# An antibody Fv against the helical face of tubulin-specific chaperone A

The binder covered a mostly helical surface of tubulin-specific chaperone A from Saccharomycetaceae, where aromatic and aliphatic side chains lay among acidic and basic ones.

Target sequence: MAPTQLEIKVRALQRLVKEEKYYINELEEQKAHIERLKQDPQIDQYDLKKQVEVMEDTKRLLPKFYEKVEQFFADLSNFVKEYQGEEDLTEAKKALESAKVVLDKNKSA

Starting Fv: VH: EVKLVESGGGLVQPGGSLSLSCAASGFTFSHYNMTWVRQPPGKALEWLALIRSKRYGYTTEYSASVKGRFTISRDNSQSILYLQMNALRAEDSATYYCTRDSLFFSEIDYWGQGTTLTVSS VL: DIQMTQSPASLSVSVGETVTITCRATKNDLIDIAWYQQKQGRSPQLLVYAFSFLEDGVPSRFSGSGSGTQFSLRINSLQSEDFGNYYCQHSDSSSRTFGGGTKLEIK

The structures and binding changes described here were all computed, and none was confirmed by measurement. Numbering runs sequentially along each chain rather than following an antibody scheme. Binder residues are marked heavy-chain or light-chain, and the residues they contact are the target's. Each step was compared with the baseline, the best design up to that point.

## 1. Light-chain S52N

Light-chain S52, in CDR-L2, only grazed K9. Checked in silico, asparagine looked like a wash, and the baseline stood. The new side chain brushed K9 and D75 without engaging either, suggesting that the position was too peripheral to matter much.

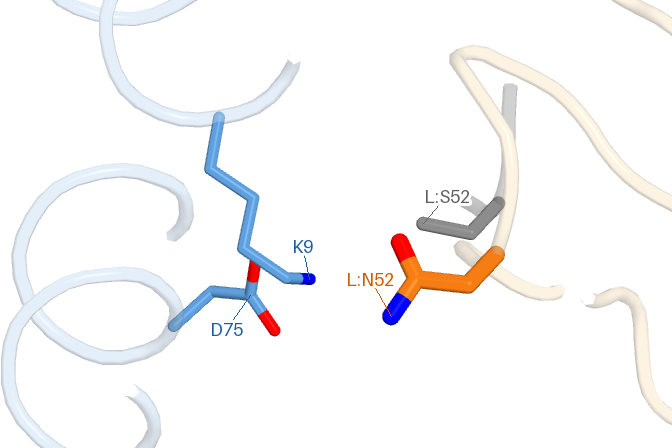
Light-chain S52N beside target K9 and D75, with the old side chain gray, the new one orange and target residues blue. Here and below, any dashes link polar atoms that lie close in one sampled model; the description keeps to bonds found in a majority of the models.

## 2. Light-chain F53L

Light-chain F53, also in CDR-L2, lay across Q71, F72 and D75. The leucine variant was predicted to bind less tightly and was dropped. Leucine reached only F72, so the ring's breadth probably mattered for covering this stretch of helix.

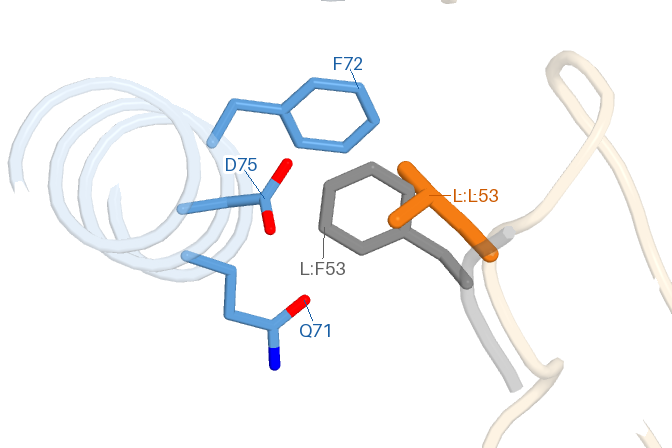
Light-chain F53L with target Q71, F72 and D75.

## 3. Heavy-chain R55I

Heavy-chain R55, in CDR-H2, formed a salt bridge with E19 and rested against Y22. Isoleucine was predicted to preserve affinity, and arginine stayed. Isoleucine lost the bridge but packed against Y22 and E26, while heavy-chain K54 paired with E26. These contacts may have offset the loss.

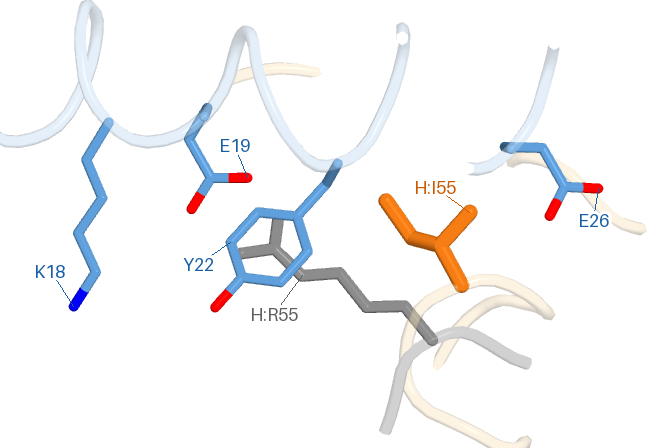
Heavy-chain R55I with target K18, E19, Y22 and E26.

## 4. Light-chain I31V

Light-chain I31, in CDR-L1, leaned on R15. Valine seemed to leave modelled complex formation unaffected and was not kept. It scarcely reached R15, and the backbone hydrogen bond from heavy-chain F104 to R15 also disappeared. Apparently neither contact was decisive here.

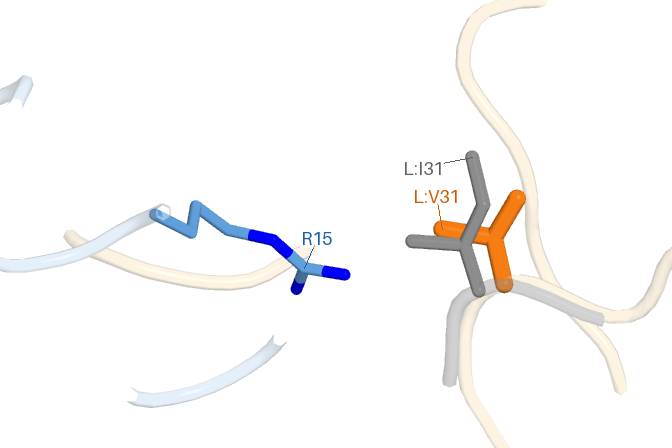
Light-chain I31V beside target R15.

## 5. Heavy-chain L103Y

Heavy-chain L103, in CDR-H3, packed against Y23 and L61. In silico, tyrosine came out about even, so leucine remained. Tyrosine kept both contacts and hydrogen-bonded to E26, but heavy-chain H31 lost its own bond to E26, and the CDR-H3 contacts with A12 and L16 lapsed. Gains and losses plausibly cancelled.

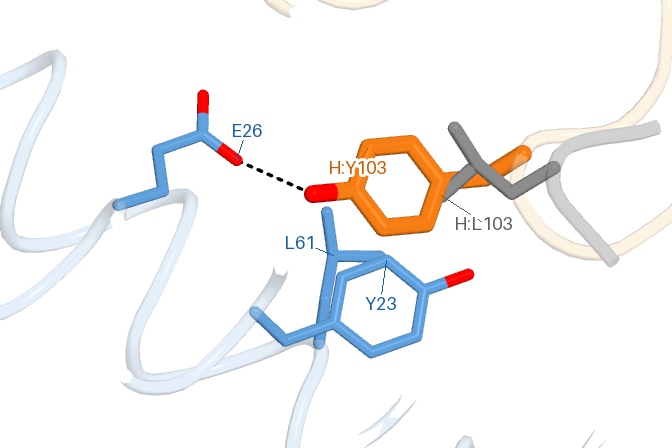
Heavy-chain L103Y with target Y23, E26 and L61.

## 6. Light-chain F51I

Light-chain F51, in CDR-L2, sat against I8. The isoleucine variant was expected to bind about as tightly as the baseline and was not adopted. It still met I8, and light-chain I31 moved onto that residue too, perhaps making up for the missing ring.

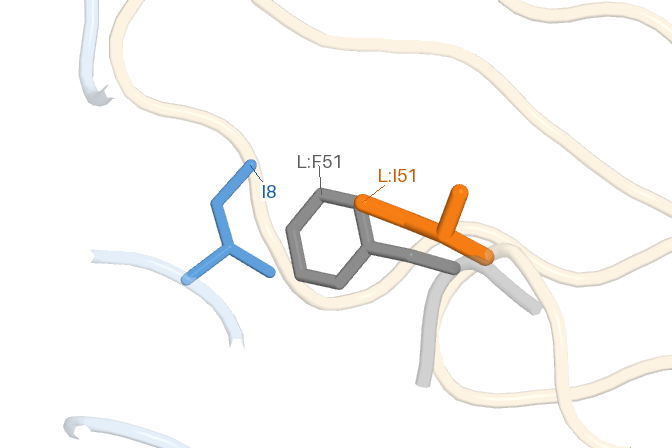
Light-chain F51I against target I8.

## 7. Heavy-chain H31K

Heavy-chain H31, in CDR-H1, hydrogen-bonded to E26 and packed against E26 and T58. Lysine was predicted to enhance affinity and entered the baseline. It formed a salt bridge with E26, hydrogen-bonded to T58 and lay along T58 and L61. A full positive charge on a long, flexible side chain probably suited this acidic site better than a mostly neutral histidine.

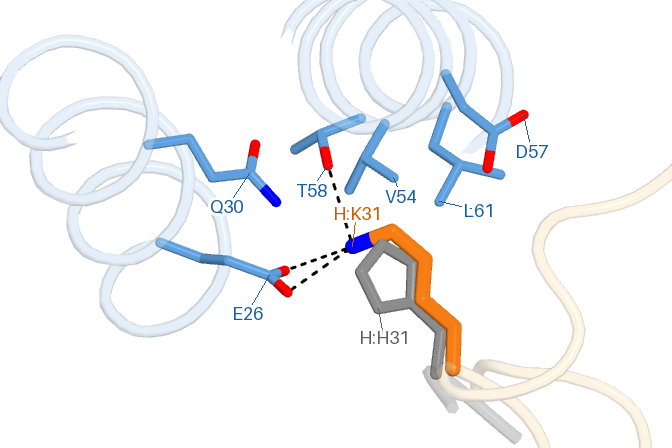
Heavy-chain H31K among target E26, Q30, V54, D57, T58 and L61.

## 8. Heavy-chain L103T

In the new baseline, heavy-chain L103 rested on L61. Threonine seemed to disfavor the modelled complex and was discarded. It merely grazed Y23, and neither it nor heavy-chain K31 now packed against L61. A short, polar side chain probably left this hydrophobic patch poorly covered.

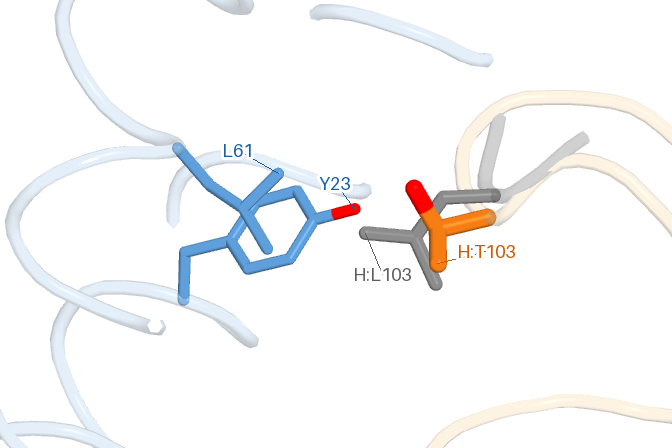
Heavy-chain L103T with target Y23 and L61.

## 9. Light-chain D32Y

Light-chain D32, in CDR-L1, had no lasting contact with the target. Checked in silico, tyrosine looked like an upgrade and was carried forward alongside heavy-chain K31. It packed against R15, and heavy-chain L103 gained contact with F65. An aromatic ring can lie against arginine's aliphatic stem or flat guanidinium group, which may explain the gain.

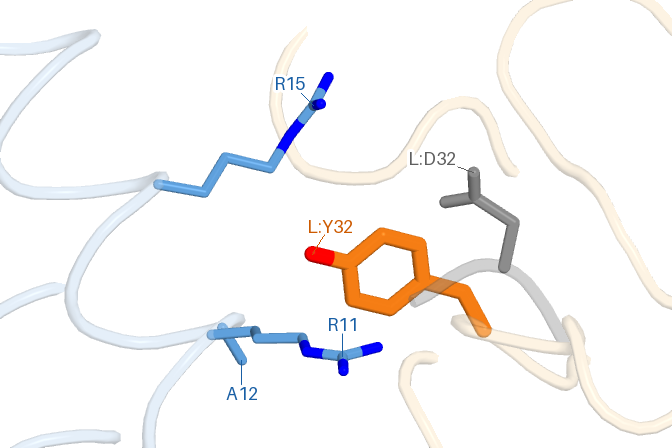
Light-chain D32Y with target R11, A12 and R15.

## 10. Light-chain F51L

Light-chain F51 still packed against I8. The leucine variant was predicted to bind less tightly, so phenylalanine stayed. Leucine also touched I8, leaving no local explanation, although CDR-H3 lost contacts with K64 and F65. Isoleucine had been tolerated on an earlier baseline, so either side-chain shape or the changed surroundings could account for the difference.

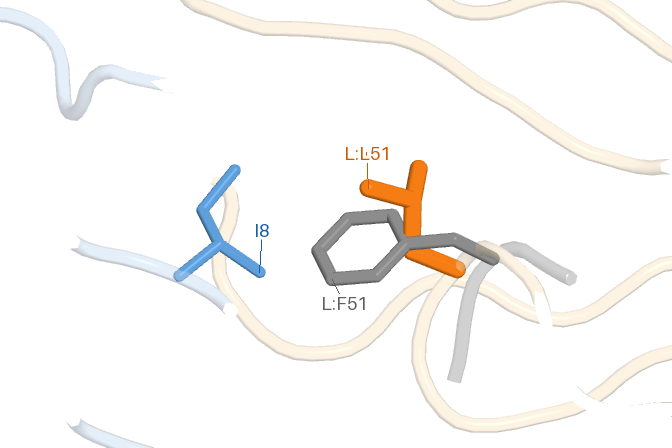
Light-chain F51L against target I8.

## 11. Heavy-chain F104L

Heavy-chain F104, in CDR-H3, packed against L16, K64, F65 and K68, and its backbone hydrogen-bonded to R15. Leucine was computed to preserve affinity, and the baseline was unchanged. It gave up L16 and K64 but retained F65, K68 and the backbone bond, which were perhaps the more important interactions.

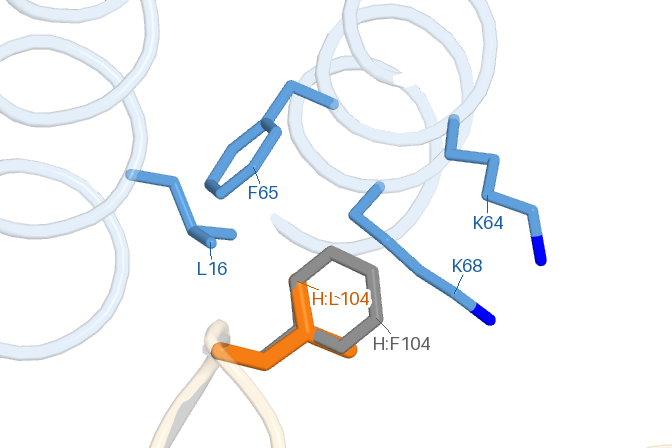
Heavy-chain F104L with target L16, K64, F65 and K68.

## 12. Heavy-chain L103F

Heavy-chain L103 now touched both L61 and F65. Phenylalanine was predicted to disfavor complex formation and was set aside. It kept those contacts, added Y23 and made a backbone hydrogen bond to R15, so the contacts did not explain the result. Like tyrosine earlier, the larger ring brought no advantage.

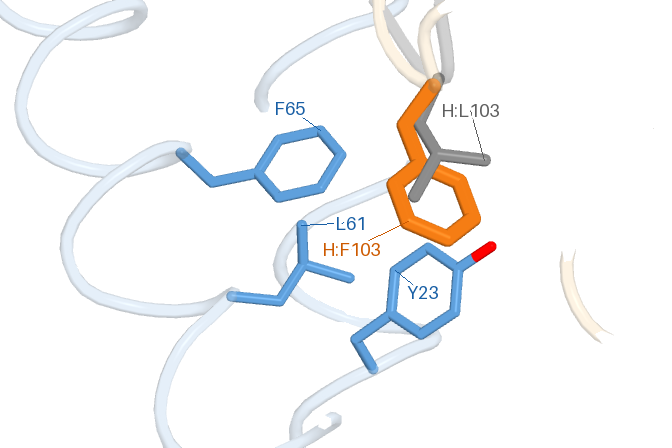
Heavy-chain L103F with target Y23, L61 and F65.

## 13. Heavy-chain F105W

Heavy-chain F105, in CDR-H3, nestled among A12, R15, L16 and F72. In silico, tryptophan looked like a severe downgrade and was rejected. It touched the same residues, but heavy-chain L103 lost F65 and heavy-chain F104 lost L16. The bulkier indole may have fitted only by displacing the rest of the loop.

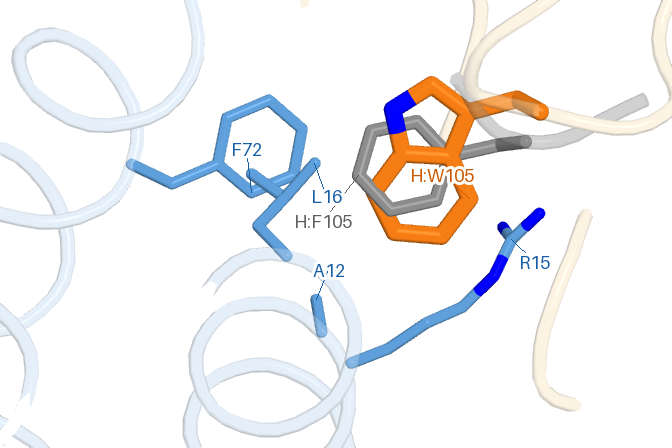
Heavy-chain F105W among target A12, R15, L16 and F72.

## 14. Light-chain Y49N

Light-chain Y49, a framework residue, hydrogen-bonded to K68 and packed against F72. The asparagine variant was expected to bind far less tightly and was not retained. Asparagine made no persistent target contact, and CDR-H3 lost packing against A12, K64 and F65. Tyrosine probably supplied both the reach for K68 and a broad surface for F72.

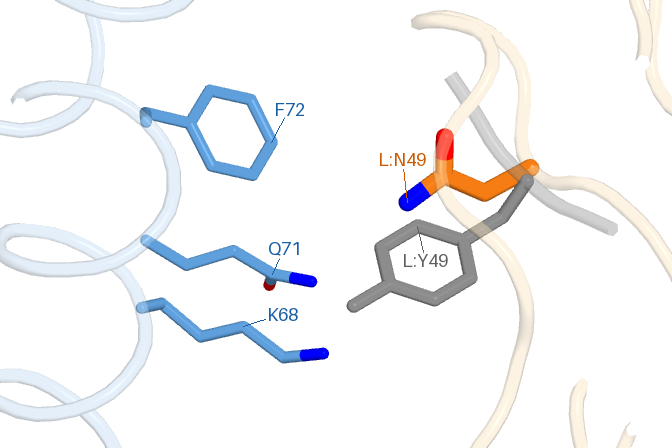
Light-chain Y49N with target K68, Q71 and F72.

## 15. Light-chain Y32E

Light-chain Y32 lay against R15. Glutamate was predicted to lower affinity, so tyrosine remained. Glutamate did form a salt bridge with R15, but CDR-H3 contacts with A12, L16 and F65 were lost. Since tyrosine also outperformed the original aspartate, aromatic packing appeared more valuable here than an opposite charge, which is costly to strip of water.

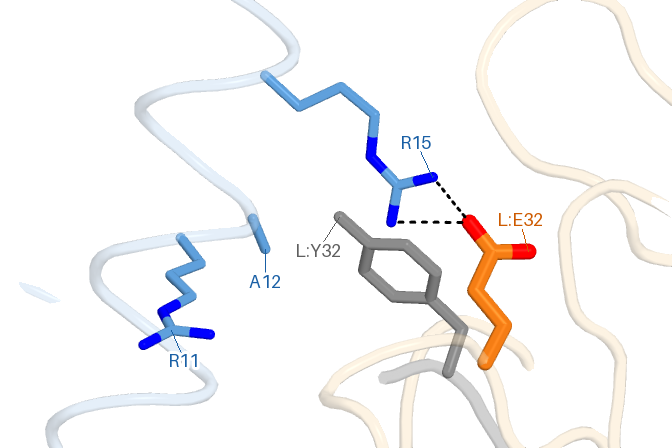
Light-chain Y32E with target R11, A12 and R15.

## 16. Heavy-chain K31I

Heavy-chain K31 formed a salt bridge with E26 and both hydrogen-bonded to and packed against T58. Isoleucine seemed to strongly disfavor the modelled complex and was dropped. It only packed against E26, and heavy-chain T28 lost its hydrogen bond to D57. Heavy-chain K54 paired with E26 instead, evidently without compensating. Together with the histidine comparison, this suggested that the site rewarded a positive hydrogen-bond donor.

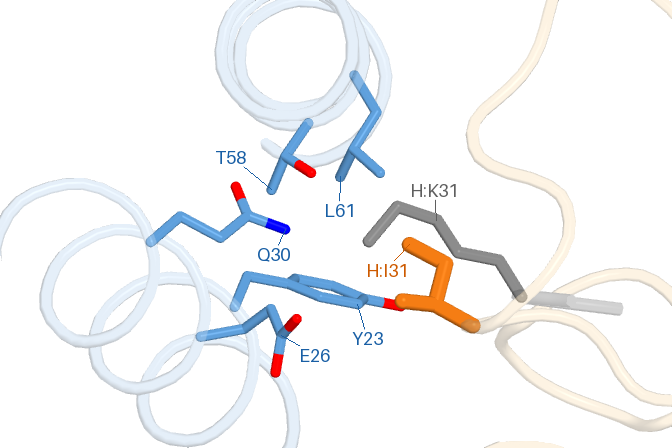
Heavy-chain K31I with target Y23, E26, Q30, T58 and L61.

## The resulting design

The best design carried heavy-chain H31K and light-chain D32Y. It was predicted to bind far better than the starting Fv, and its interface was modelled with confidence.

Final Fv: VH: EVKLVESGGGLVQPGGSLSLSCAASGFTFSKYNMTWVRQPPGKALEWLALIRSKRYGYTTEYSASVKGRFTISRDNSQSILYLQMNALRAEDSATYYCTRDSLFFSEIDYWGQGTTLTVSS VL: DIQMTQSPASLSVSVGETVTITCRATKNDLIYIAWYQQKQGRSPQLLVYAFSFLEDGVPSRFSGSGSGTQFSLRINSLQSEDFGNYYCQHSDSSSRTFGGGTKLEIK

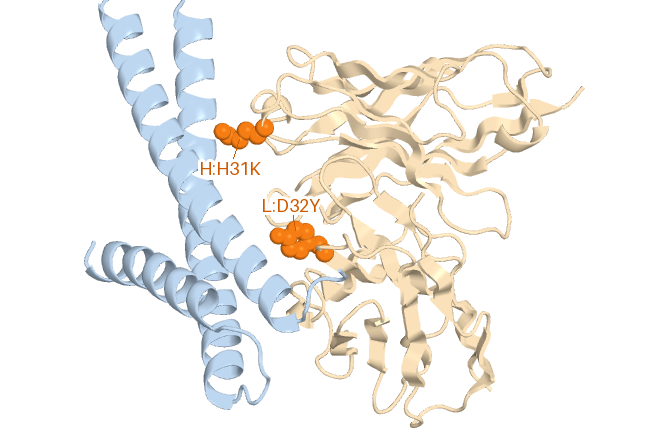
The whole final complex, with the target pale blue, the binder pale orange and the side chains that differ from the start as orange spheres.

## What this target wants from a binder

The predictions favored a hydrophobic CDR-H3 of well-matched size. That meant leucine at heavy-chain 103 against L61 and F65, phenylalanine or leucine at heavy-chain 104 against F65 and K68, and phenylalanine at heavy-chain 105 among A12, R15, L16 and F72.

Beside this core, they favored light-chain aromatics: Y32 on R15, Y49 on K68 and F72, and F53 across Q71, F72 and D75. Light-chain F51 remained the safest choice against I8. Charge pairing paid most clearly at heavy-chain 31, where lysine engaged E26 and T58. Heavy-chain 55 and light-chain 31 and 52 tolerated the substitutions tried.

The predictions argued most strongly against tryptophan at heavy-chain 105, asparagine at light-chain 49 and isoleucine at heavy-chain 31. They also disfavored threonine or phenylalanine at heavy-chain 103, leucine at light-chain 51 or 53, and an acid in place of light-chain Y32. An added contact or salt bridge did not by itself predict tighter binding.